Target, an acyl-CoA thioesterase from a Clostridiales bacterium: MFVSETRIHVRYADTDRMGIAHHSNYAVWFEEARTEFMAGLGYSYGRVEDEGVLLPLTDLCCSFKKPARYEQTLVVRVKAVRATCVRLRFHYEVVDAADNALVATGTTDHAWTDRALRPVNVMKLRPEIYRALKDCMREEA

Starting binder, a nanobody (VHH): DVQLQESGGGLVQAGGSLRLSCAASGSLSDFYAVGWWRQAPGKEREFVARITRNGDIKLADSVKGRFTISIDSAENTLALQMNRLKPEDTAVYYCFAASYYDYWGQGTQVTVSS

In silico complex, binder last:
Amino acid sequence: MFVSETRIHVRYADTDRMGIAHHSNYAVWFEEARTEFMAGLGYSYGRVEDEGVLLPLTDLCCSFKKPARYEQTLVVRVKAVRATCVRLRFHYEVVDAADNALVATGTTDHAWTDRALRPVNVMKLRPEIYRALKDCMREEA
Amino acid sequence: DVQLQESGGGLVQAGGSLRLSCAASGSLSDFYAVGWWRQAPGKEREFVARITRNGDIKLADSVKGRFTISIDSAENTLALQMNRLKPEDTAVYYCFAASYYDYWGQGTQVTVSS
């Protein structure tokens, strides 16, 4: 199973007056992490979108375990946990880079669409992408 | 503007070795992944190998055990060591660097004679 890791540095602009990152940042951090995941899979988000296939977000869930603080370095771990011909779900684990302590977990659900946001069957339209996703979800050999 | 330049291609007899290099205008560590694809005449471009910025390596099944991908951080170069080459490895080899978008080099010809 392929797991992508993205390092995030919590900046002052990310935080409230107490130095704690606002929860909305997790959506942005998850997006960066899944973009890196897709590049690591061999299918950069920008290229796929330019080729006319989009992956809009339909649901986002985040569970907060510990506050993230200004100047903290986080690691966001991403894996694909469900892939069908029309849907894709990612799972996220956010840890403190210093001690691997769990900071947050989350999921995002996506639908494959064309540029008009109409659902498409990715297994028919881009079978190589569908196969790559199924392959990255298999247990390690 | 990201510029990638391949070198090291050429003609080699079957069973031989070649080492390809790719130099980048920006730091290779800034990309999510860097690697190699190849295109044989009349065929679509196919994946060969890539390394992610956290060190995860993937090789195509057809080259496992024969090819090795590496990064020289001091020289900021990506390398592909190709051993026990077969005529089927004949192709134009492209360096790529991936972030939100893909960036590609011009390609270098590798020809393996029987």

The site centers on the target's helical residues T35, E36, A39 and G40, the loop G42 to S44, and the helical stretch from Y45 to D50. Numbering runs sequentially along each chain rather than following an antibody scheme. All structures and binding changes here are computational predictions, not observations. Each mutant is compared with the parent, meaning the best design so far.

## Mutant 1: Y100H

Problem: What happens when Y100H puts a smaller aromatic ring in the binder's CDR3?

Solution: Predicted affinity decreases sharply. Y100 rests against target T35, Y45 and G46, hydrogen-bonds to E49, and pairs its backbone with that of G46. The mutant has no reliable modelled placement, perhaps because histidine cannot provide the same packing and reach.

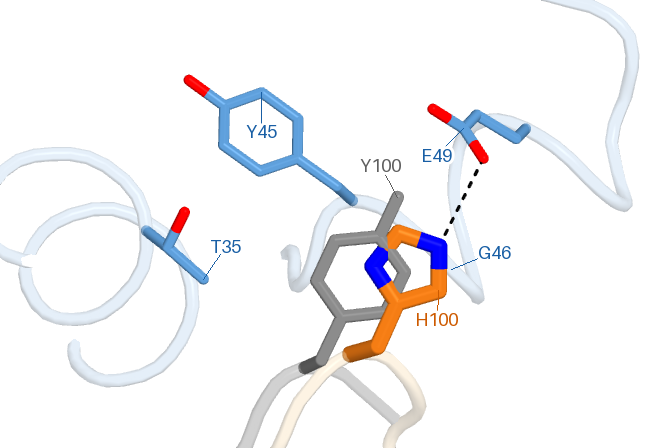
Y100H, with the old side chain in gray, the new one in orange, and target T35, Y45, G46 and E49 in blue. Here and below, any dashes link polar atoms that lie close in one sampled model; the text follows the consensus of the predictions, so the two can differ.

## Mutant 2: S29L

Problem: How does S29L, which adds hydrophobic bulk to CDR1, fare?

Solution: Predicted affinity is essentially unchanged. Neither residue makes lasting contact with the target, which probably explains the indifference. Binder N54 picks up a hydrogen bond to the backbone of target E5, without evident benefit. The starting design remains the parent.

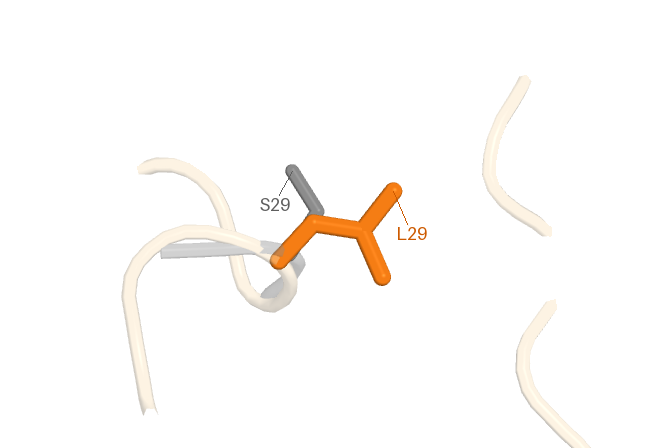
S29L, with no target residue near enough to be drawn.

## Mutant 3: N54S

Problem: N54S shortens a polar side chain in CDR2. What follows?

Solution: The mutation is favored by the calculation and is carried forward. Asparagine and serine both only graze target E5, so the contacts do not explain the improvement.

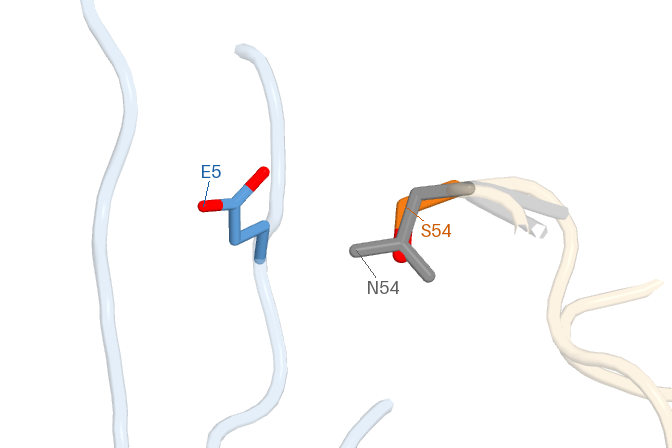
N54S beside target E5.

## Mutant 4: R53E

Problem: What is the effect of reversing a CDR2 charge with R53E?

Solution: The result is a large predicted loss. In the parent, R53 lies against target E36 and forms a salt bridge with it, whereas the mutant cannot be placed with confidence. Glutamate would set one negative charge against another, probably turning attraction into repulsion.

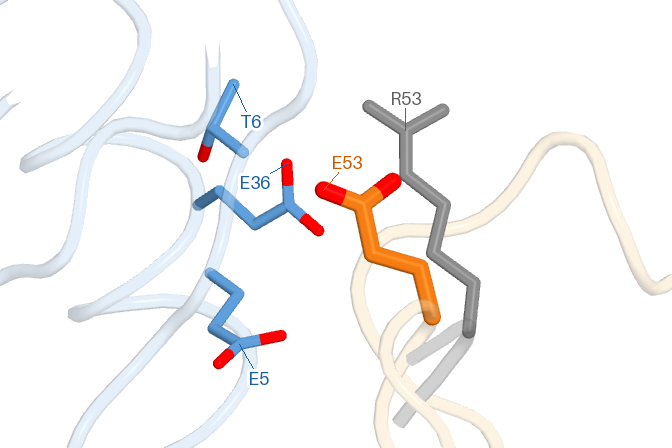
R53E laid onto the parent's pose, with target E5, T6 and E36.

## Mutant 5: Y100L

Problem: Y100L trades a CDR3 ring for a branched aliphatic group. How does it compare?

Solution: The calculation strongly disfavors it. Tyrosine packs against target Y45 and G46 and hydrogen-bonds to E49 and the G46 backbone. With leucine, no dependable bound arrangement emerges, suggesting that hydrophobicity alone cannot replace a flat ring tipped with a hydroxyl.

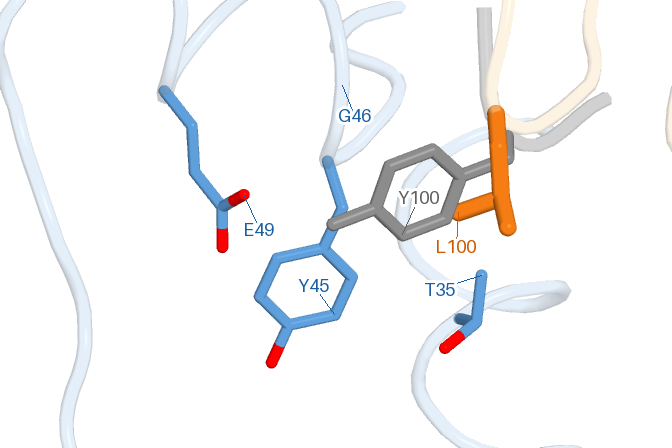
Y100L superimposed on the parent's pose, with target T35, Y45, G46 and E49.

## Mutant 6: Y32S

Problem: What comes of Y32S, which keeps a hydroxyl in CDR1 but removes the ring?

Solution: Predicted affinity decreases. Y32 lies across T35, E36 and A39 on the target helix, while serine reaches only E36. The ring's value seems to be its breadth, which lets it cover neighboring turns of the helix.

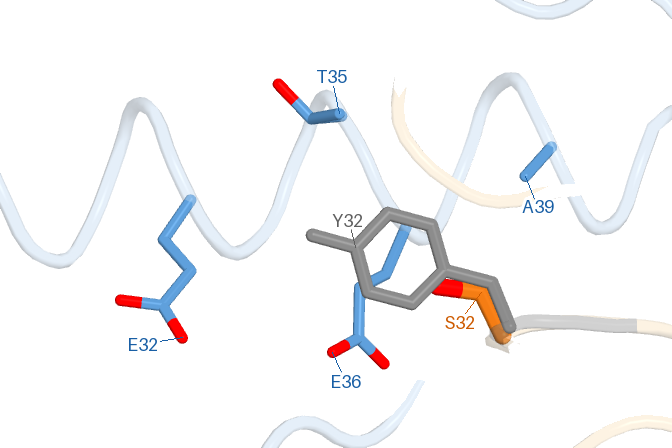
Y32S with target E32, T35, E36 and A39.

## Mutant 7: R50L

Problem: R50L replaces a charged CDR2 residue with a nonpolar one. Which way does the prediction go?

Solution: It is a predicted gain, and R50L joins N54S in the parent. Arginine hydrogen-bonds to the backbone of target G40, and leucine packs against that glycine instead. Elsewhere, binder F96 now meets target G42, Y100 adds a backbone-to-backbone hydrogen bond with target Y45, and the backbone of D102 bonds to target S44.

Glycine leaves an open surface that a nonpolar side chain can cover without the cost of burying a charge. That may also let the neighboring binder residues settle closer.

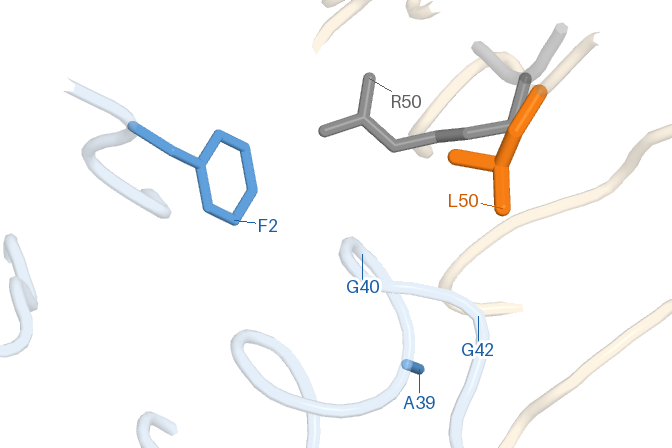
R50L with target F2, A39, G40 and G42.

## Mutant 8: A33Y

Problem: What does a much larger CDR1 side chain, introduced by A33Y, do?

Solution: Predicted affinity decreases steeply. A33 only brushes target A39 and G40, and the tyrosine mutant has no trustworthy position on the target. Light contact need not mean spare room: the ring probably collides with the helix.

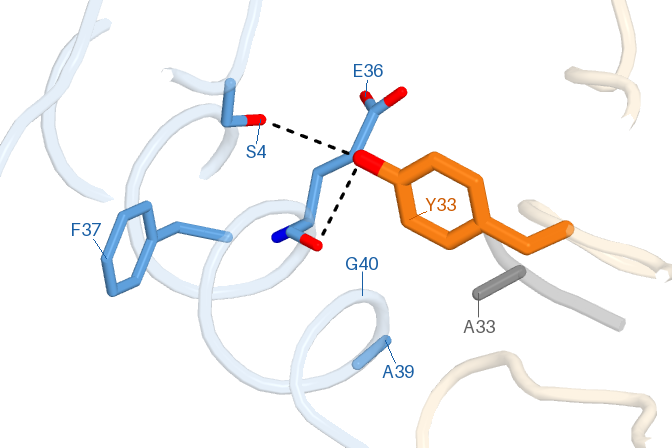
A33Y with target S4, E36, F37, A39 and G40.

## Mutant 9: Y101L

Problem: How does the design respond to Y101L, an aromatic-to-aliphatic swap in CDR3?

Solution: This mutant is disfavored by the calculation. Both residues sit against target G46, but neighboring binder D102 loses a hydrogen bond to target S44. The cost may be indirect, with tyrosine helping to hold the loop in shape.

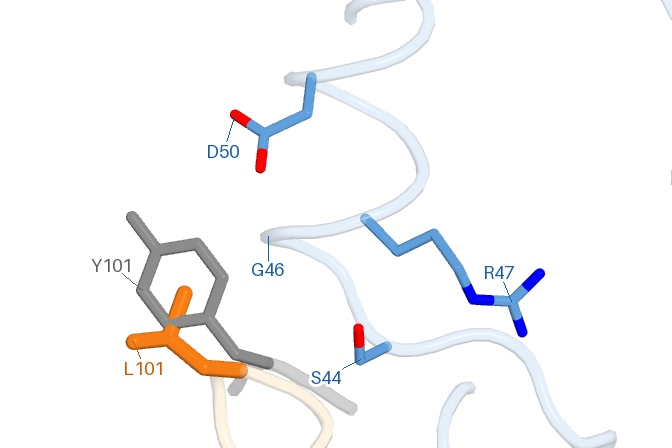
Y101L with target S44, G46, R47 and D50.

## Mutant 10: Y100M

Problem: Y100M places a long, flexible side chain in CDR3. What is the outcome?

Solution: A large predicted loss follows. Methionine keeps the packing on target Y45 and the backbone bond with G46. It gives up the hydrogen bond to E49, the packing on G46 and the backbone bond with Y45, and binder D102 loses a hydrogen bond to target S44. Length apparently cannot substitute for a rigid ring bearing a hydrogen-bond donor.

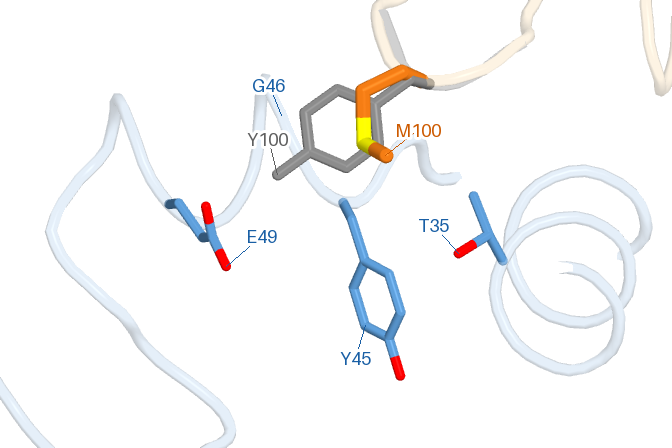
Y100M with target T35, Y45, G46 and E49.

## Mutant 11: R53P

Problem: What happens when R53P constrains the CDR2 backbone?

Solution: The mutation is heavily disfavored by the calculation. R53 supplies the salt bridge to target E36, and the proline mutant finds no convincing pose. Proline cannot pair with the acid and may also distort the loop. Together with R53E, this points to the salt bridge as an anchor.

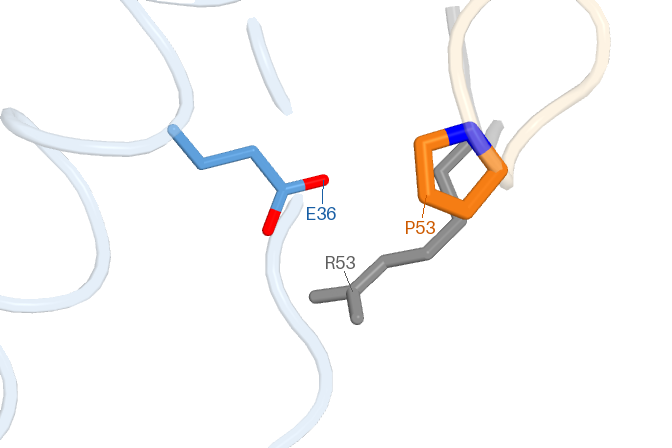
R53P beside target E36.

## Mutant 12: A98I

Problem: What does a larger, branched CDR3 side chain, introduced by A98I, do?

Solution: Predicted affinity increases, and this mutant becomes the parent. Alanine scarcely reaches target A39 and S44, whereas isoleucine nestles against A39, G42, Y43 and S44. At target S44, a hydrogen bond from the backbone of binder Y100 appears and one from D102 disappears. Isoleucine likely fills a hollow where the helix turns into the loop.

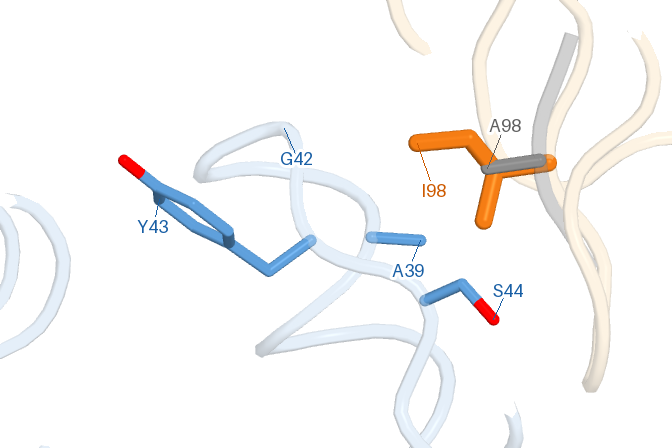
A98I with target A39, G42, Y43 and S44.

## Mutant 13: Y100V

Problem: With I98 nearby in CDR3, how does the compact side chain of Y100V fare?

Solution: The calculation disfavors it. Valine makes backbone-to-backbone hydrogen bonds with target Y45 and G46, but lacks tyrosine's packing on them and its bonds to S44 and E49. Backbone pairing alone seems insufficient at this position.

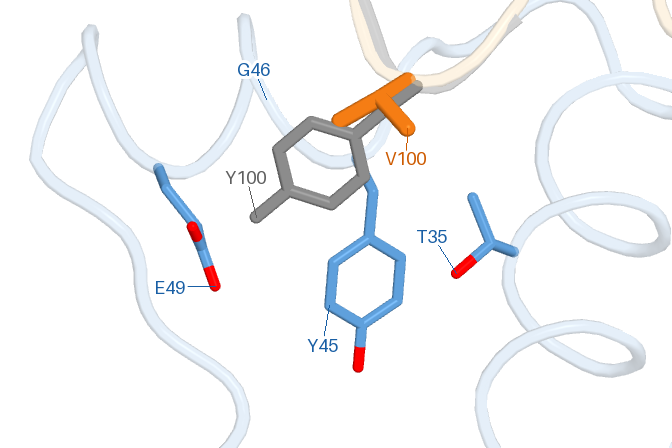
Y100V with target T35, Y45, G46 and E49.

## Mutant 14: I98T

Problem: I98T keeps a branched residue in CDR3 but makes it smaller and polar. What results?

Solution: Predicted affinity decreases greatly. Isoleucine's close fit against target A39, G42, Y43 and S44 dwindles to glancing contact with A39 and S44. Packing is also lost between binder A33 and target A39, and between binder D102 and target S44, although D102 regains its hydrogen bond there. Nonpolar filling appears to matter more than that bond.

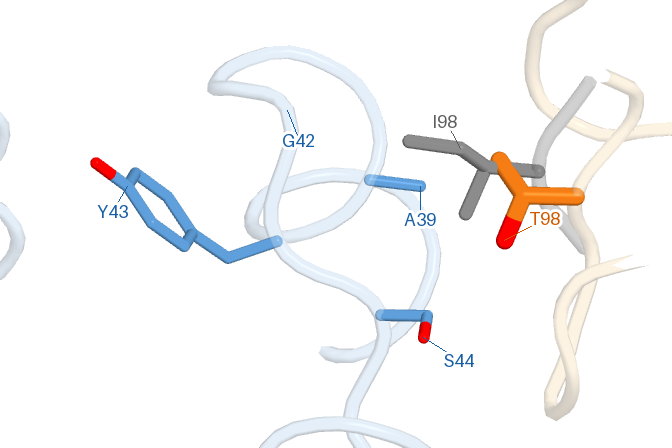
I98T with target A39, G42, Y43 and S44.

## Mutant 15: Y100Q

Problem: What is the effect of Y100Q, which brings a polar amide into CDR3?

Solution: It gives a predicted loss. Tyrosine engages target S44, Y45, G46 and E49, but glutamine holds no persistent contact, and the backbone of binder D102 loses its bond to S44. An amide can donate hydrogen bonds, yet without the ring's packing it may be too mobile to keep them.

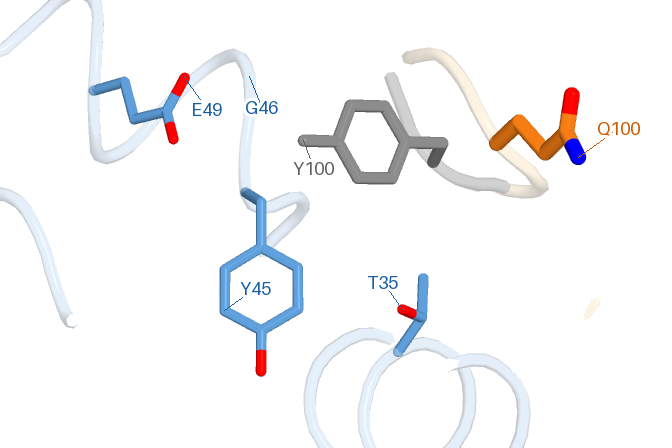
Y100Q with target T35, Y45, G46 and E49.

## Mutant 16: I98L

Problem: I98L moves the branch point of a CDR3 side chain without changing its size. How does it compare?

Solution: Leucine is disfavored by the calculation, so I98 stays. Packing against target A39, G42 and Y43 survives, but that against S44 does not. Shape seems to count as well as hydrophobicity, with a branch next to the backbone fitting this corner more fully.

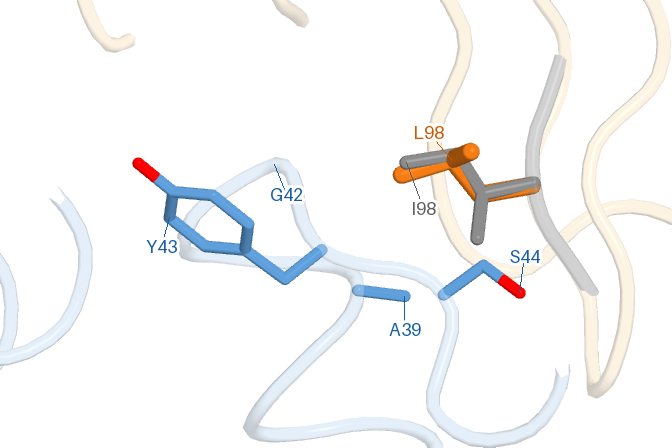
I98L with target A39, G42, Y43 and S44.

## The resulting design

The best design carries N54S, R50L and A98I. It shows a large predicted gain over the start, and its interface is modelled with moderate confidence.

Final sequence: DVQLQESGGGLVQAGGSLRLSCAASGSLSDFYAVGWWRQAPGKEREFVALITRSGDIKLADSVKGRFTISIDSAENTLALQMNRLKPEDTAVYYCFAISYYDYWGQGTQVTVSS

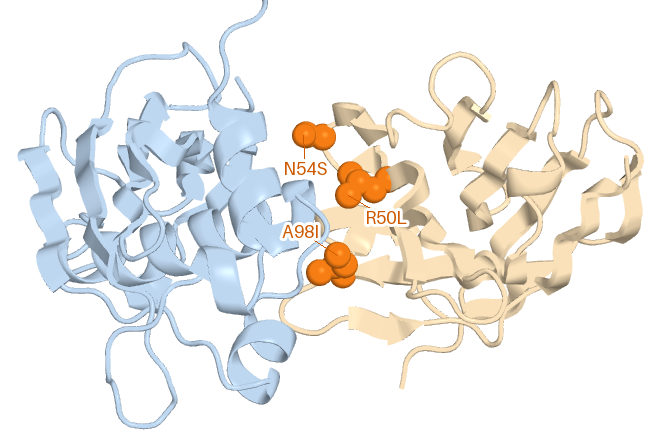
The whole final complex, with the target in pale blue, the binder in pale orange and the side chains that differ from the start as orange spheres.

## What this target wants

The predictions favor a binder anchored by R53, whose positive charge pairs with target E36, and Y100, which packs on target Y45 and G46 while hydrogen-bonding to E49. Every replacement tried at either position lowers predicted affinity. Binder Y32 and Y101 give aromatic support, and D102 forms a salt bridge with target R47, although no mutant tests it directly.

Around target A39 to S44, the calculation prefers well-fitted nonpolar side chains: leucine over arginine at binder position 50, and isoleucine over alanine, threonine or leucine at 98. Serine is favored at 54 for no evident reason, while leucine at 29 makes little difference. The predictions argue against an acid or proline at 53, a bulky ring at 33, a small or polar residue at 98, and removing the rings at 32, 100 or 101.